Side-chain swaps in a minibinder against a Panagrolaimus arrestin-like protein

A site built from strands and loops poses a chemical problem for a helical binder: covering greasy side chains also risks burying polar backbone groups that need hydrogen-bond partners. The target here was an arrestin-like N-terminal domain-containing protein from Panagrolaimus, possibly a single domain of it. All structures and binding outcomes below were computed, not measured.

Target sequence: MSNLQLILDEPSATFFPLSPVNGQLIFESIDPIKVKNITIKLFGKAEVKFSEEINGKLEIFADEEIIIEKDFELWSRIDNEKLAAGKHDFSFKFILPEQCPPSFIGEKGNINYKLIAKVDVSGEDLEVEEIITVSPMTYISTNSPVICTTVFNDVNITVSN

Starting 63-residue minibinder: SEDEPLAAGLQQFINDHAEFLYEWAMAEAGDEDVDEEELERLAYRQARRDILPGFSRLAPYLN

Each design was made from, and compared with, the best binder so far, called the template. All swaps were in the binder.

1. The first design combined L6F and R57V. L6, in helix 1, had rested on target F61, A62 and D63, while loop residue R57 formed a salt bridge with D63. With these swaps in place, the binder was predicted to bind worse. F6 reached target V48 and F50, but V57 made no steady contact. The lost charge pair may have outweighed the new packing, though neither swap was isolated.

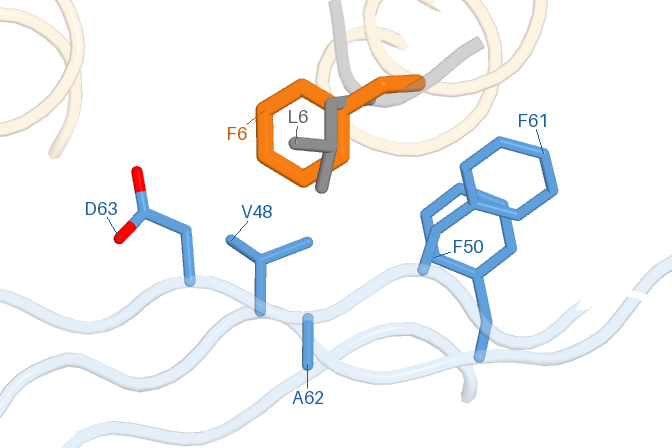
L6F beside target V48, F50, F61 and D63, with the old side chain gray, the new one orange and target residues blue. In every panel, a dashed line is a polar contact in that particular model; the discussion ignores those that don't recur across predictions.

2. F13Y was paired with L21W, both in helix 1. F13 had lain against target V48, F104 and G109 to I111, and L21 against P136 and F152. The binder was now expected to bind far less readily. It had no reliable pose, so contacts could not explain the loss.

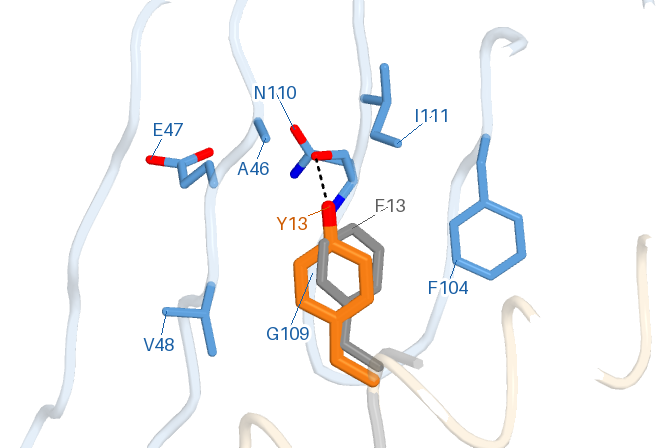
F13Y with target V48, F104, G109, N110 and I111.

3. D16E and L39F replaced residues touching target F104 and F152, respectively. The substitutions sharply reduced predicted affinity. No dependable placement emerged, leaving the cause unknown.

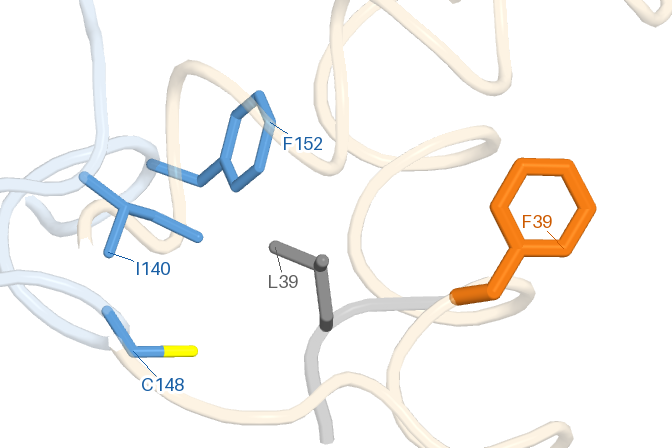
L39F, laid onto the earlier design's pose, near target I140, C148 and F152.

4. H17Y changed a helix 1 residue lying on target P102 and F104. It made the binder bind better in the prediction and entered the template. Y17 hydrogen-bonded to the backbone of target P102 and packed against F104 and I111. The larger, less polar ring probably suited this greasy patch, perhaps helped by the hydrogen bond.

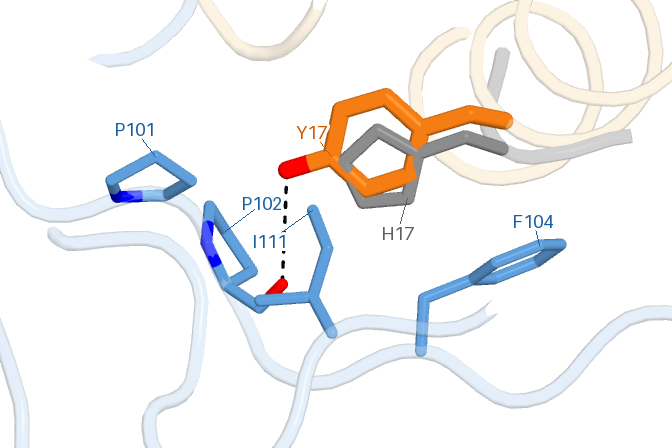
H17Y with target P101, P102, F104 and I111.

5. G9Y came with E28R. G9 had only grazed target V48, F50 and K108, and E28 had no steady partner in the template. With both in place, modelled binding was much worse. Y9 met target F50 and K108, R28 brushed I147, and binder P5 and L6 traded target F61 for F50. The added ring may have displaced the start of helix 1.

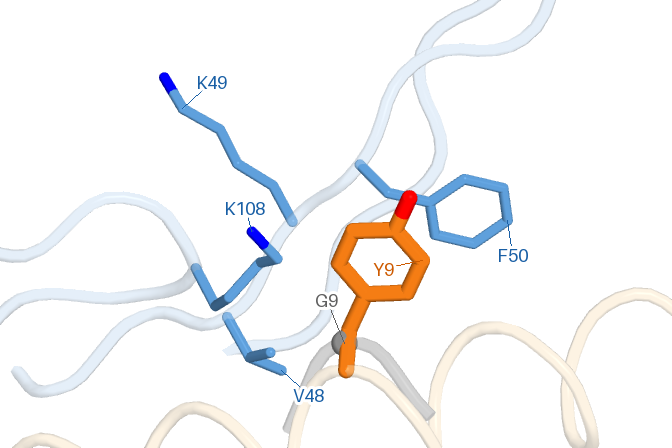
G9Y with target V48, K49, F50 and K108.

6. F13Y was combined with D33Q. F13 had occupied the pocket around target V48, F104 and I111, while loop residue D33 made no lasting contact. The binder was predicted to bind far less readily. Y13 hydrogen-bonded to the backbone of target N110 but lost I111, and Q33 remained free. The hydroxyl possibly fitted poorly in this pose.

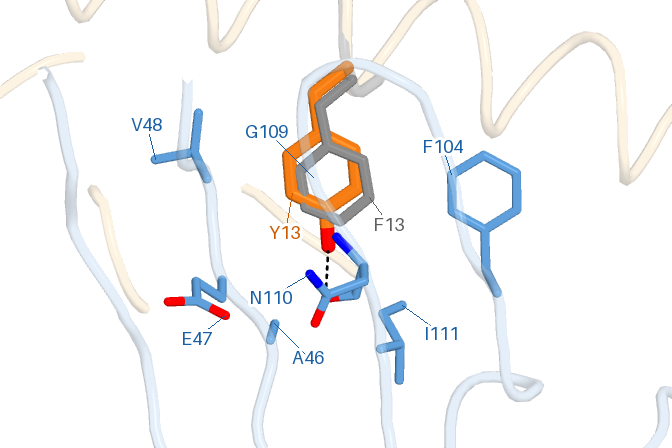
F13Y among target E47, V48, F104, N110 and I111.

7. A43M lengthened a helix 2 residue touching target F152. The substitution was about neutral for predicted affinity, and the template was unchanged. M43 found no steady partner, and binder A25 and L39 also left target F152, suggesting that these contacts contributed little.

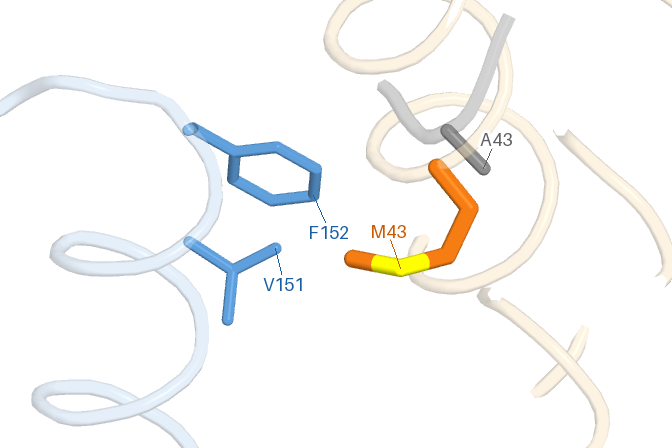
A43M near target V151 and F152.

8. A43P replaced the same alanine beside target F152. It made the binder bind far worse in the model. P43 still touched F152, but binder R45 lost its salt bridge with target D154, and F20 left target P102. Proline lacks a backbone NH and probably distorted helix 2.

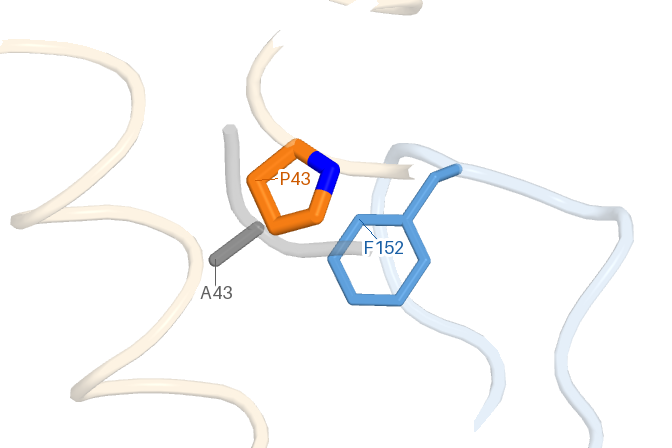
A43P beside target F152.

9. F20L accompanied Q46M. F20 had covered target P102, F104 and P136, while Q46 touched V151 and F152 and hydrogen-bonded to the N153 backbone. With this pair, computed binding was much weaker. L20 retained only target F104, and M46 only F152. Losing the broad ring, the polar amide or both could have been responsible.

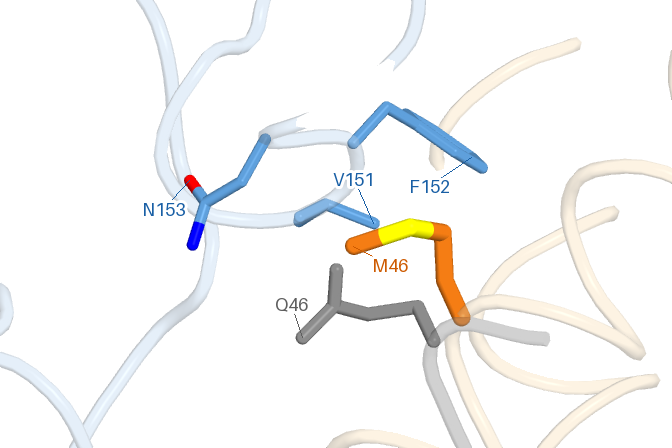
Q46M with target V151, F152 and N153.

10. L6I altered the leucine lying across target V48 and F61 to D63. The binder was expected to bind about as before, and the swap was not kept. I6 touched only target F61, but binder S56 gained a backbone hydrogen bond to target D63. The position apparently tolerated either aliphatic shape.

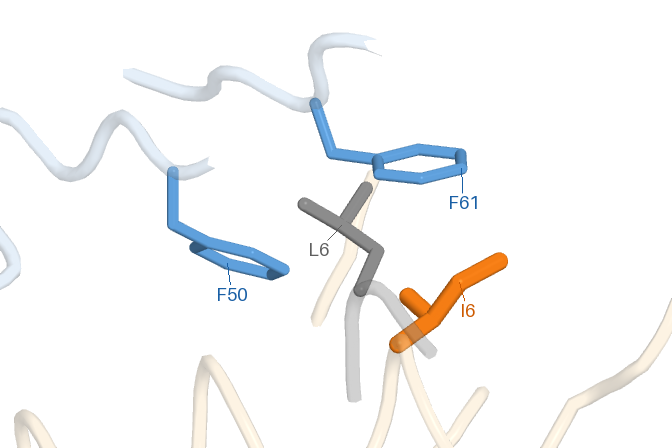
L6I near target F50 and F61, with the old binder laid onto the new pose.

11. P5K was made with F20Y. P5 had touched target F61, and F20 had spanned P102, F104 and P136. The substitutions enhanced predicted affinity, and both joined the template. K5 kept target F61 and formed a salt bridge with E52, while Y20 kept F104 and P136. The new charge pair was a plausible cause, although the credit could not be divided.

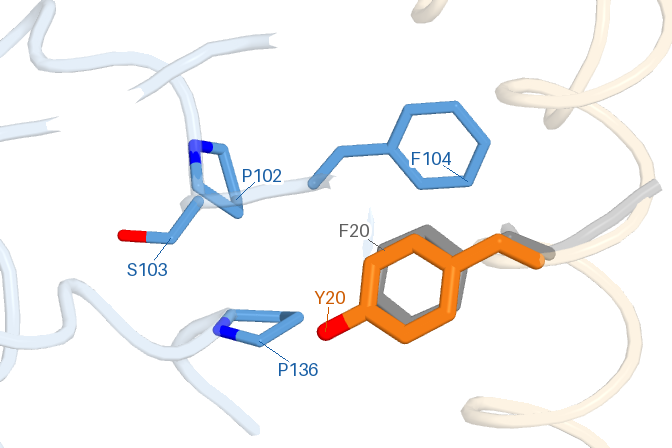
F20Y with target P102, S103, F104 and P136.

12. F13Y was made alone, replacing the ring that contacted target V48, F104 and K108 to I111. It made the binder bind far worse in the prediction. Y13 hydrogen-bonded to the backbone of target N110 but lost V48 and K108. In this arrangement, the bond apparently did not repay the cost of accommodating a hydroxyl.

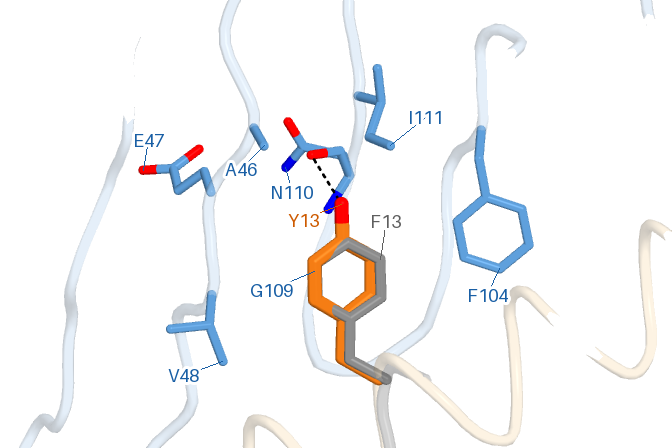
F13Y against target V48, F104, G109, N110 and I111.

13. Q12S was paired with F13Y. Q12 had touched target K108, beside the pocket holding F13. With both in place, predicted binding was much poorer. S12 kept target K108, while Y13 bonded to the N110 backbone and lost I111. Binder D16 left target F104 and approached the like-charged E107. Shortening the neighbour evidently did not rescue the tyrosine.

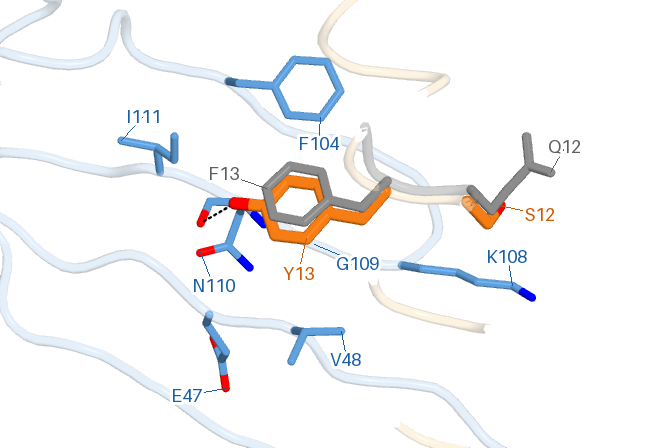
F13Y and Q12S with target V48, F104, K108, N110 and I111.

14. W24R replaced a helix 1 tryptophan resting on target P136 and T138. The binder was now expected to bind less readily. R24 hydrogen-bonded to target S135 and kept P136, but lost T138. In this pose, a flexible charged chain was probably a poor substitute for the flat ring.

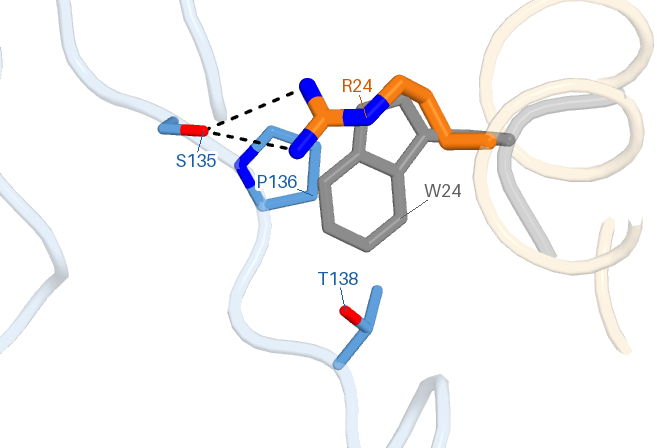
W24R with target S135, P136 and T138.

15. F13Y and W24R were combined, changing both the ring in the target's F104 pocket and the ring on P136 and T138. Together they enhanced predicted affinity and entered the template, although each alone had lowered it. The pose shifted. Y13 now hydrogen-bonded to the backbones of target F104 and I111 instead of N110, and reached G106, while R24 only skimmed P136 and T138. Releasing the tryptophan's hold may have let helix 1 settle where the hydroxyl was better satisfied.

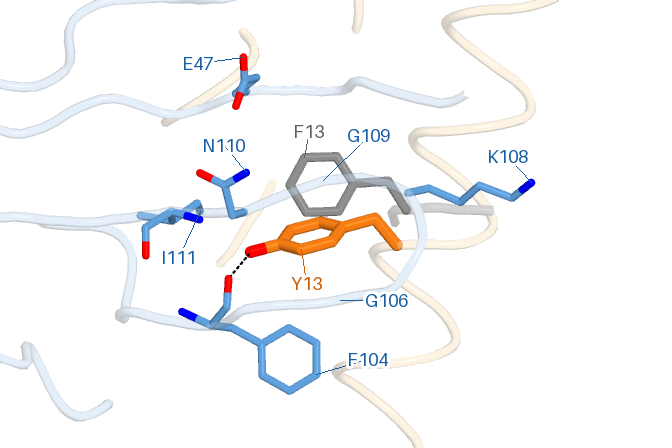
F13Y with target F104, G106, G109, N110 and I111.

16. L42K was combined with R57N. L42 had lightly touched target I140 to T142, while R57 formed a salt bridge with D63 and a backbone hydrogen bond with E65. The swaps made the binder bind far worse in the model, with no trustworthy pose. As in design 1, losing the arginine was a possible but unisolated cause.

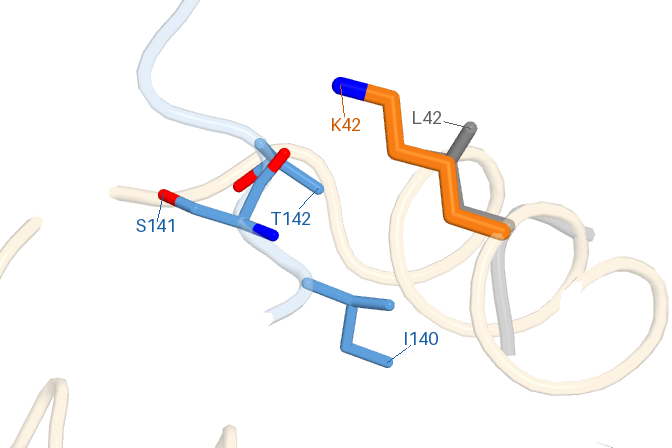
L42K, laid onto the earlier design's pose, near target I140, S141 and T142.

17. Y17F removed the hydroxyl from the ring lying on target P102 and F104. With it in place, predicted binding was about the same, and the template kept Y17. F17 retained both contacts and added target P136. Y17 had already lost its hydrogen bond in this pose, so the ring was probably what mattered.

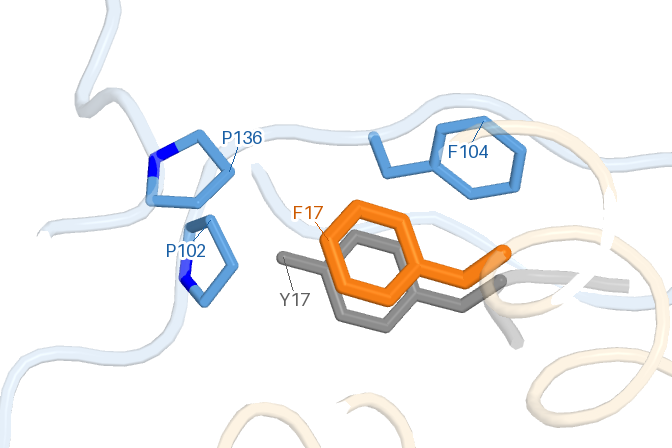
Y17F with target P102, F104 and P136.

18. A25L came with P53S. A25 had packed against target I140, while P53, in helix 2, grazed E65, Q99 and P101. The binder was expected to bind far less readily and had no credible pose. Crowding at position 25 or altered backbone geometry at 53 was conceivable, but no contacts were available to decide.

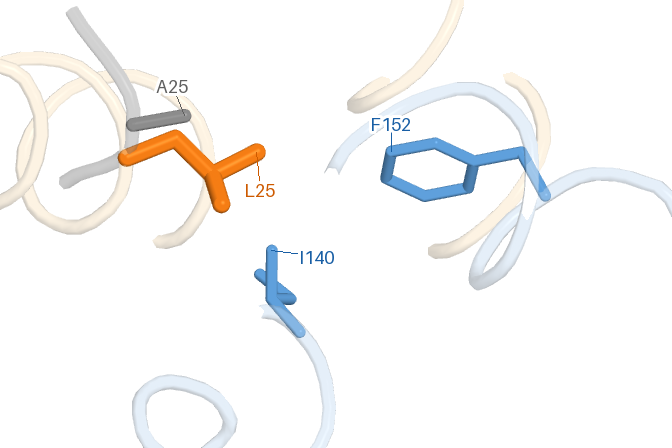
A25L near target I140 and F152.

The best binder overall was design 15, carrying P5K, F13Y, H17Y, F20Y and W24R. It had a confidently modelled interface and was predicted to bind far better than the starting design.

Final sequence: SEDEKLAAGLQQYINDYAEYLYERAMAEAGDEDVDEEELERLAYRQARRDILPGFSRLAPYLN

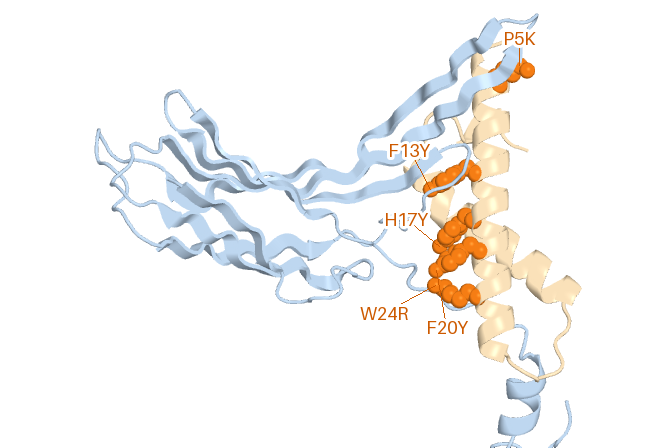
The whole final complex, with the target pale blue, the binder pale orange and side chains differing from the start shown as orange spheres.

The predictions favored an aromatic face on helix 1, with binder positions 13, 17 and 20 gathered around target F104. Position 17 accepted tyrosine or phenylalanine. Position 13 favored tyrosine only alongside R24, when its hydroxyl reached the backbones of target F104 and I111; otherwise F13 with W24 was preferred. Nearby, the best model placed aliphatic binder residues 6 and 10 on target F61 and V48, and binder F55 on target A46 to V48 and I111. Positive side chains at binder positions 5 and 57 paired with target E52 and D63, while binder A25, L39 and Q46 covered target I140.

The predictions disfavored proline at binder position 43 and either F13Y or W24R alone. Evidence from paired swaps only also cautioned against removing R57, trading the ring at 20 for leucine, or adding bulk at 9, 21, 25 or 39.